# Designing a minibinder for a dinitrogenase iron-molybdenum cofactor biosynthesis domain

The target is a bacterial dinitrogenase iron-molybdenum cofactor biosynthesis domain-containing protein.

Target sequence: MNHKKTLMKKIAVPSSNGLLGVHFGHCEHFYIYETEGGKVKKKEVITPPPHQPDLYPAWLNEKKVTHVIAGGMGQKAIDNFKSKSINIHTGAPQKSPDEIIQRFLNGTLETTANLCDH

Starting binder sequence: SNFSQNEEMLELLEEMIRIINEYLRQGFGDPRGRKEFIREMKRILSRLPPELRSLYEFLIEFLDDFDDADGPKERKEYLEEMMDYIERVMRRRR

Predicted starting complex, target first:
């Protein structure tokens, strides 16, 4: 069997105004990166359905997303992603999605605590 | 300083490489040996600074895939891929 599929990741980054969004559920776009072997193979920028954050995990799961990198994310969304075996990374800085994905793939992405509970 | 924290992180990653190589030389016959290897790797990973939580979680993914693999060949491939990733991380931080 072809082993390369275990290395493929489909990584979603929510954004507003060209930067990683502060809150997962309040974004203008999702940047979707298909990656293999530490390299971006494909990039898509999509508009999410109307603002219903409790529906986004199912919607991203249908798109075969394996990872989400976000700023803040509520516990309900975190639990929902985990139930779908989608890996989540919170506390990412407000940088462009392209810079975020590069830092993630290179292991240099620094994150803070998830601060959605304020 | 950030330079001192970077050197500590690199030493942890180098230790992980050494442990993986030793495990690869010993083979994959005993499930108890595999669980002990994973425990040791997780102990090292827990020493990563909190701001590198994303790196920690990504390396945990490799260990979970390795543990769930169907046999020794696939387990070896996951460990080799994990080492390749760690080496890329180390190169980017030097």
């Amino acid at each position: 069997m072809n082993h390369k599929k275990t290395l493929m990741k489909k990584i979603a980054v929510p954004s507003s105004n060209g930067l990683l969004g502060v809150h997962f559920g309040h974004c203008e776009h999702f940047y979707i990166y298909e990656t293999e072997g530490g390299k971006v193979k494909k990039k898509e920028v999509i508009t999410p359905p109307p603002h219903q954050p409790d529906l986004y995990p199912a919607w991203l799961n249908e798109k075969k997303v394996t990872h989400v990198i976000a700023g803040g994310m509520g516990q309900k969304a975190i639990d929902n992603f985990k139930s779908k075996s989608i890996n989540i990374h919170t506390g990412a800085p407000q940088k462009s999605p392209d810079e975020i994905i590069q830092r993630f793939l290179n292991g240099t992405l620094e994150t803070t605590a998830n601060l959605c509970d304020h | 300083s950030n330079f001192s924290q970077n050197e500590e992180m690199l030493e942890l990653l180098e230790e992980m490489i050494r442990i993986i190589n030793e495990y690869l030389r010993q083979g994959f016959g005993d499930p108890r040996g595999r669980k002990e290897f994973i425990r040791e790797m997780k102990r090292i990973l827990s020493r990563l600074p909190p701001e590198l939580r994303s790196l920690y979680e990504f390396l945990i993914e490799f260990l979970d895939d390795f543990d769930d693999a169907d046999g020794p060949k696939e387990r070896k491939e996951y460990l080799e891929e994990m080492m390749d990733y760690i080496e890329r991380v180390m190169r980017r931080r030097r």

Every structure and outcome here comes from computer prediction, with nothing measured in the lab.

## Helices 3 and 4 of the binder

Should F58Q make the starting design bind worse? No, it is predicted to bind better. Phe58, on the binder's helix 3, rests against the target's Lys9 and Phe104. Gln58 stays against Phe104 and adds a hydrogen bond to its backbone, which a phenyl ring cannot make. That bond may explain the gain, which comes even though binder Glu61 loses its salt bridge to Lys9 and some packing. F58Q joins the parent, the best design so far, on which each trial builds.

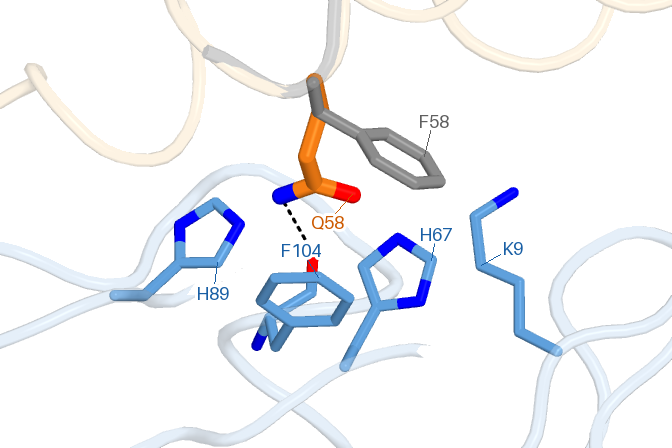
F58Q with target Lys9, His67, His89 and Phe104; in close-ups the old side chain is gray, the new one orange and the target's residues blue. The close-ups each come from a single predicted structure, whose polar contacts are dashed; the text follows the consensus of the predictions, so the two can differ.

Which way do L55H and R92T together shift affinity? Sharply downward, according to the prediction. In the parent, Leu55 on helix 3 grazes the target's Gly107, and Arg92 on helix 4 leans on its Asn106. The variant cannot be placed reliably on the target, so there are no new contacts to read, and either mutation could be responsible.

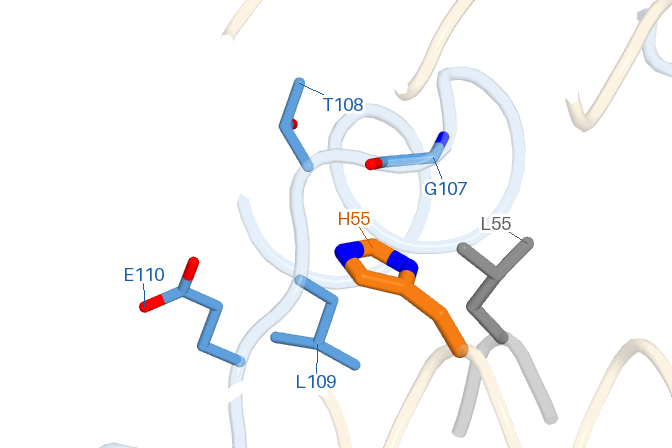
L55H with target Gly107, Thr108, Leu109 and Glu110.

Do E74I and R92Q, both on helix 4, strengthen binding? No, predicted binding stays about the same. Ile74 gives up Glu74's contact with the target's His3, while Gln92 keeps Asn106 and also reaches Thr108. Binder Ser54 loses its hydrogen bond to target His89. Arginine seems dispensable at 92, though gains and losses may cancel, and the parent is unchanged.

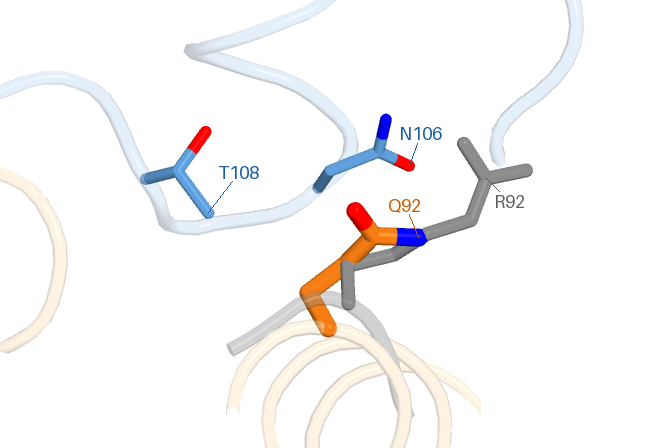
R92Q with target Asn106 and Thr108.

## The target's strands and the loop around Glu110

If E57H were the only difference from the parent, would binding remain the same? No, it is expected to decrease. Glu57, on helix 3, lies against the target's His89 and hydrogen bonds to it. His57 only brushes that residue, and binder Arg53 loses its bond to the backbone of target Thr90. A stiff ring probably cannot follow the path of the flexible glutamate.

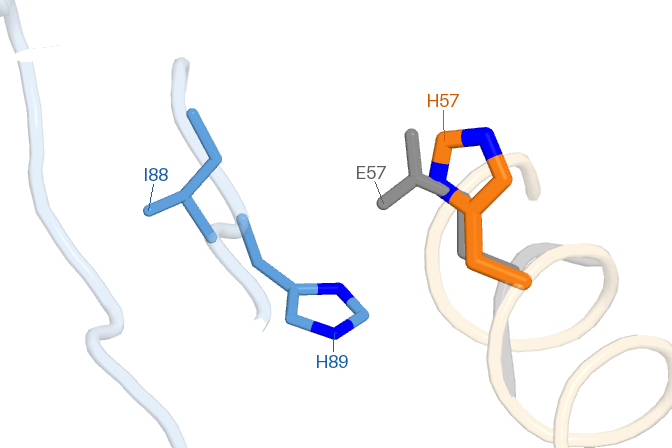
E57H with target Ile88 and His89.

Do E51D and E81M improve binding, or are they a liability? The pair is a predicted liability. Glu51, in a binder loop, touches the target's Glu110 and makes a backbone-to-backbone hydrogen bond with Thr111, whereas the shorter Asp51 holds no lasting contact. On helix 4, Met81 meets target Leu7 just as Glu81 does. Binder Ser54 trades its His89 bond for contact with target Leu109, and binder Glu61 settles against His67. The loosened loop is a plausible cause, but neither mutation is tested alone.

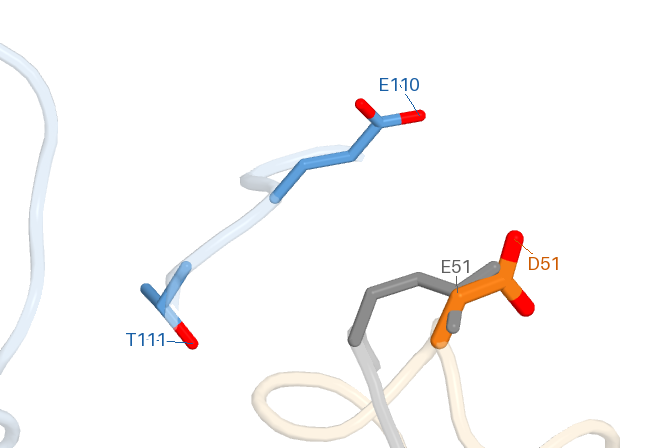
E51D with target Glu110 and Thr111.

Should we expect the E61Q variant to bind worse than the parent? Yes, it is modelled as weaker. From helix 3, Glu61 hydrogen bonds to His67 and Asn87 on the target's strands. Gln61 makes neither bond and lies against target Thr6 instead. The two side chains are nearly the same size, which suggests that this site needs the carboxylate, with its charge and its ability to accept hydrogen bonds at both oxygens.

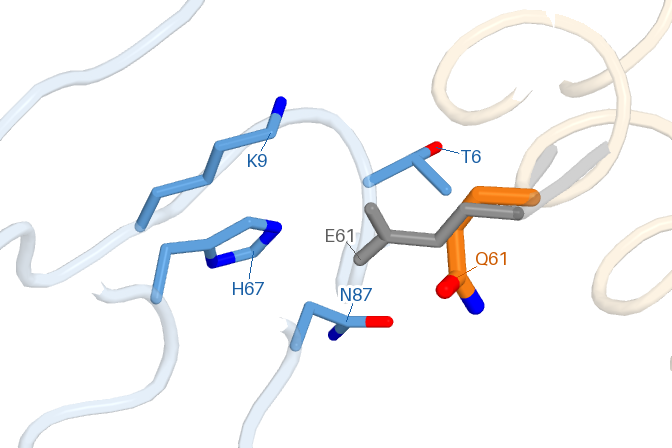
E61Q with target Thr6, Lys9, His67 and Asn87.

In which direction do E61T and E74Q move affinity? Computed affinity falls steeply, and no trustworthy complex emerges. Threonine lacks the charge and reach of Glu61, so losing the bonds to the target's His67 and Asn87 is a reasonable guess. Still, binder Glu74, which touches target His3, changes too and may share the blame.

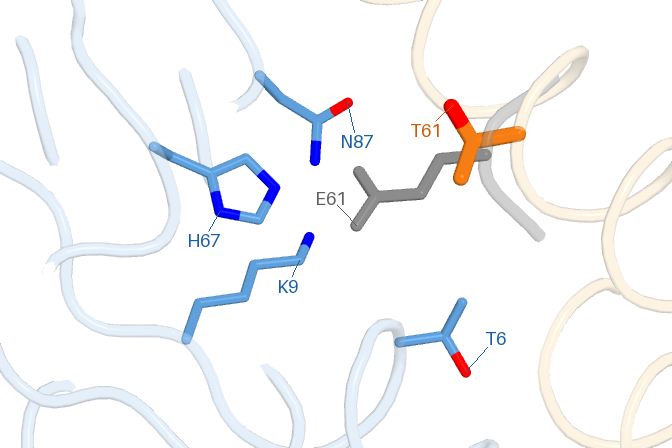
E61T with target Thr6, Lys9, His67 and Asn87.

Does Q58E strengthen the binder's hold? No, predicted binding gets weaker. Glu58 gains a salt bridge with the target's Lys9 and sits against His89 and Phe104, but Gln58's hydrogen bond to the Phe104 backbone disappears. Glutamine can donate a hydrogen bond to a backbone carbonyl and charged glutamate cannot. That bond appears to be worth more here than a salt bridge.

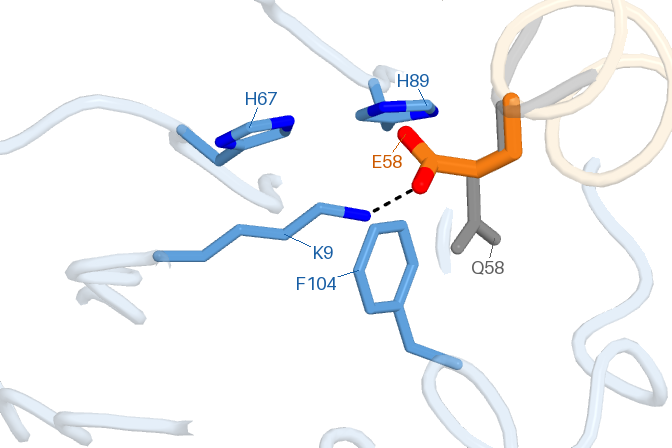
Q58E with target Lys9, His67, His89 and Phe104.

## Both sides of the site, from His89 to Gly107

With E57N and Y85V as the only changes, would binding stay the same? No, it is predicted to drop heavily. In the parent, Glu57 bonds to the target's His89, and Tyr85 on helix 4 skims its Phe104, Leu105 and Gly107. Both replacements are shorter and might fall out of reach, but the variant's placement is too uncertain to tell.

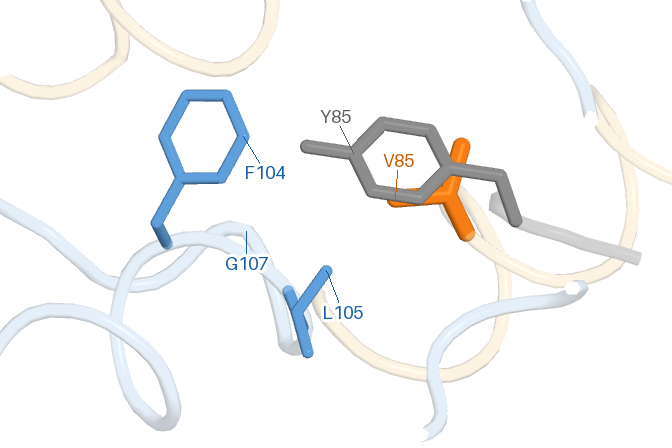
Y85V with target Phe104, Leu105 and Gly107.

Are E51R and L55I an improvement or a liability? They improve predicted binding. Where Glu51 puts a negative charge beside the target's Glu110, Arg51 forms a salt bridge, although the backbone bond to Thr111 is lost. Ile55 sits more snugly on target Gly107 than Leu55 does. Elsewhere in the binder, Arg88 bonds to the backbone of target Leu105, Arg92 reaches Thr108, and Ser54 swaps its His89 bond for contact with Leu109. Matching charges and closer packing could both contribute, and both mutations enter the parent.

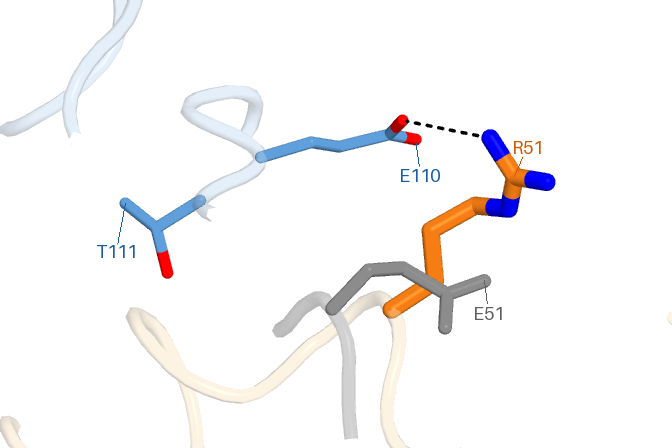
E51R with target Glu110 and Thr111.

Should a variant with R88A and V89L bind worse than this parent? Yes, far worse in the prediction, which finds no dependable binding mode. Both positions are on helix 4. Alanine cannot supply Arg88's side-chain bond to the target's Leu105 backbone, and leucine adds bulk where Val89 just meets target Asn106 and Gly107. A lost bond, crowding or both could be at work.

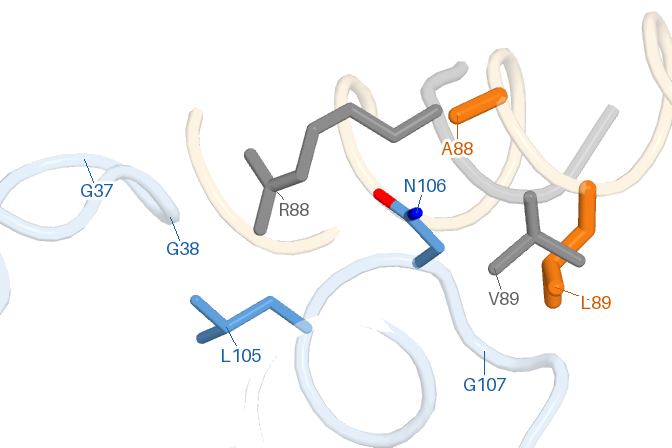
R88A and V89L with target Gly37, Gly38, Leu105, Asn106 and Gly107.

## Helix 3 along the target's strands

Which way does E61Y shift affinity? A long way down, by the computed result. Tyr61 lies against the target's Asn87 and His89 and bonds to the Ile88 backbone, but Glu61's hydrogen bonds to His67 and Asn87 are gone. Binder Arg93 gains a salt bridge with target Glu110, while binder Ser54 leaves Leu109. As with glutamine, new contacts do not seem to make up for the carboxylate.

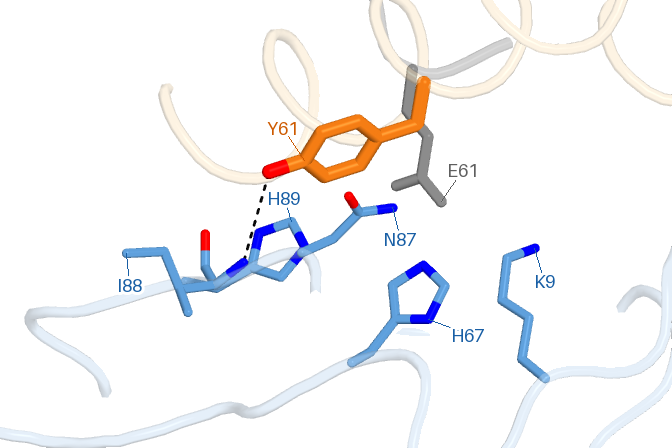
E61Y with target Lys9, His67, Asn87, Ile88 and His89.

Does E57N alone strengthen binding? No, it is expected to weaken it. Asn57 still touches the target's His89 but lacks Glu57's hydrogen bond, perhaps because it is a carbon shorter. The loss comes despite binder Arg51 gaining a backbone bond to target Thr111.

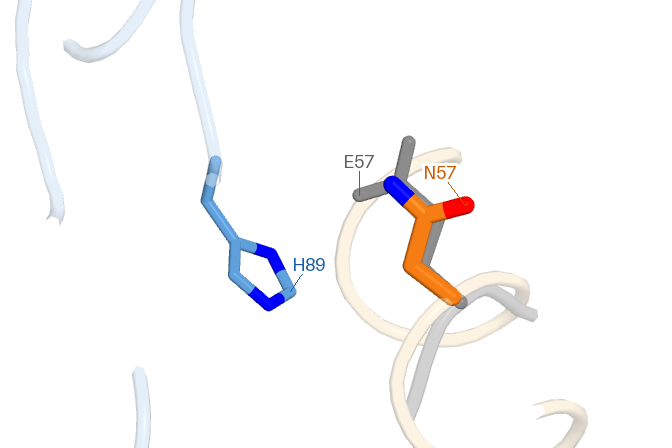
E57N with target His89.

Would binding hold steady with E61Y and R93H together? No, the prediction shows a large decrease. Tyr61 again exchanges the bonds to the target's His67 and Asn87 for one to the Ile88 backbone. On helix 4, His93 touches target Thr108 but loses Arg93's bond to the Gly107 backbone. E61Y is very costly by itself, so this says little about R93H beyond its offering no rescue.

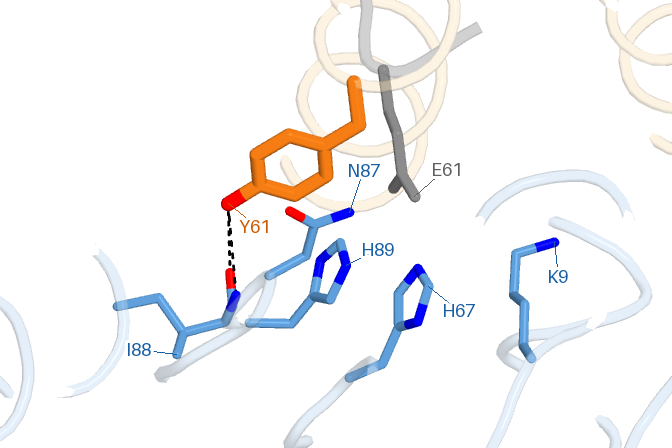
E61Y with target Lys9, His67, Asn87, Ile88 and His89.

Does E57Q help binding or hurt it? It is predicted to help. Gln57 stays against the target's His89, but its hydrogen bond now goes to the Ile88 backbone. Binder Ser54 regains its bond to His89, Arg51 bonds to target Thr111 through the backbone, and binder Leu52 meets Glu110. Glutamine keeps glutamate's length and adds a donor, a combination that asparagine and histidine apparently cannot match. E57Q is carried forward.

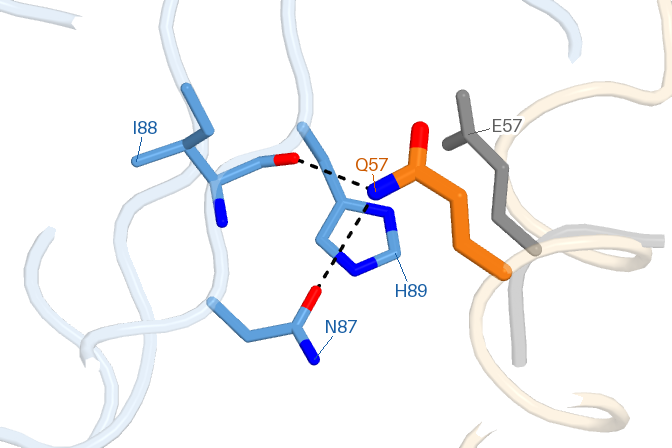
E57Q with target Asn87, Ile88 and His89.

## Small side chains facing the target's loops

Should S54A with D70N bind worse than the parent? Yes, weaker binding is expected. Ser54, on helix 3, bonds to the target's His89 and touches Leu109, while Ala54 only grazes these and Thr111. Binder Gln57 picks up a His89 bond and Arg53 meets Thr111, but Arg51 loses its Thr111 bond, Leu52 leaves Glu110, and Asp65 leaves target Thr6. Loop position 70 stays clear of the target either way. The missing hydroxyl is the likelier cause, though it is not isolated, and earlier variants tolerate losing its His89 bond.

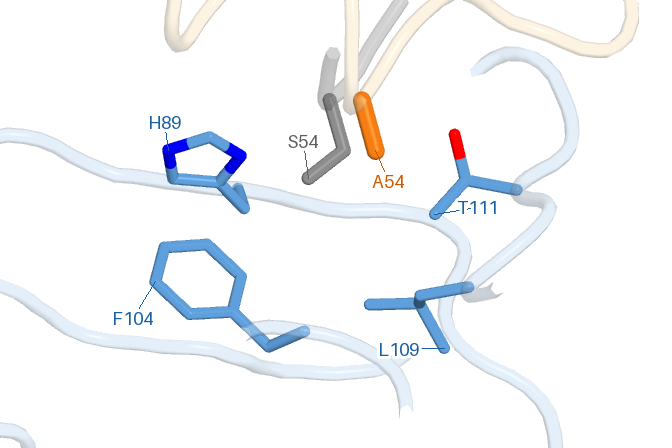
S54A with target His89, Phe104, Leu109 and Thr111.

In which direction do S4E and V89A take affinity? Upward, in the prediction. Position 4, on helix 1, has no persistent target contact before or after. Ala89 keeps Val89's contact with the target's Gly107 and adds a backbone-to-backbone hydrogen bond with Asn106. Binder Tyr85 settles onto target Leu105, while Arg93 loses a salt bridge to Glu110. A smaller side chain may let helix 4 approach more closely, although an indirect effect of S4E cannot be excluded. Both mutations are kept.

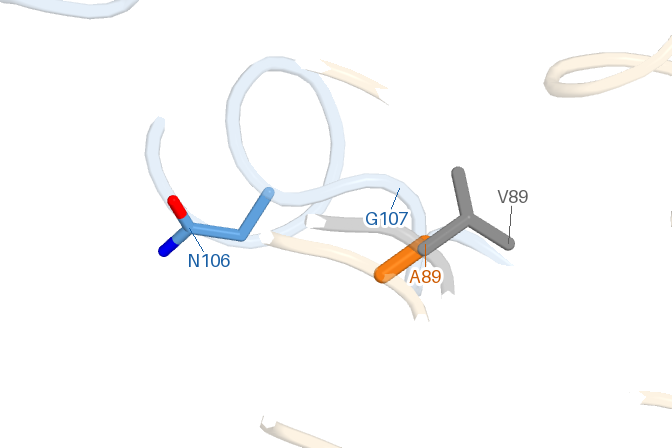
V89A with target Asn106 and Gly107.

## What the target wants

The best design carries S4E, E51R, L55I, E57Q, F58Q and V89A. It is predicted to bind far better than the starting design, with a confidently modelled interface.

Final binder sequence: SNFEQNEEMLELLEEMIRIINEYLRQGFGDPRGRKEFIREMKRILSRLPPRLRSIYQQLIEFLDDFDDADGPKERKEYLEEMMDYIERAMRRRR

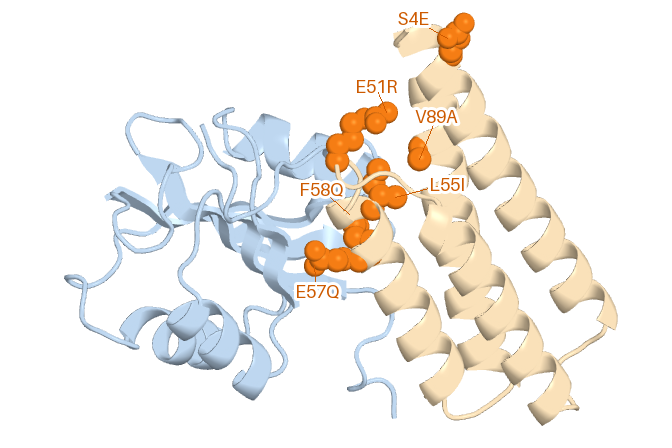
The whole final complex, with the target pale blue, the binder pale orange and side chains that differ from the start as orange spheres.

The predictions favor precise hydrogen bonding from the binder's helix 3, and single mutations give the clearest evidence. Position 61 needs glutamate for the target's His67 and Asn87. Positions 57 and 58 prefer glutamine, bonding to the backbones of target Ile88 and Phe104. Binder Arg53, never varied, holds the target's Thr90 and Thr112.

Paired mutations more tentatively favor arginine at 51 opposite target Glu110, serine at 54 beside His89, isoleucine at 55 against Gly107, and alanine at 89 near Asn106. Around that alanine, the binder's Tyr85, Arg88, Arg92 and Arg93 cover the target from Leu105 to Thr108.

The predictions argue against replacing Glu61, using histidine or asparagine at 57, and trading Gln58's backbone bond for a salt bridge. Histidine at 55, added bulk at 89 and shorter side chains at 51, 85, 88 or 92 also call for caution, though each appears only alongside another mutation and glutamine seems tolerated at 92.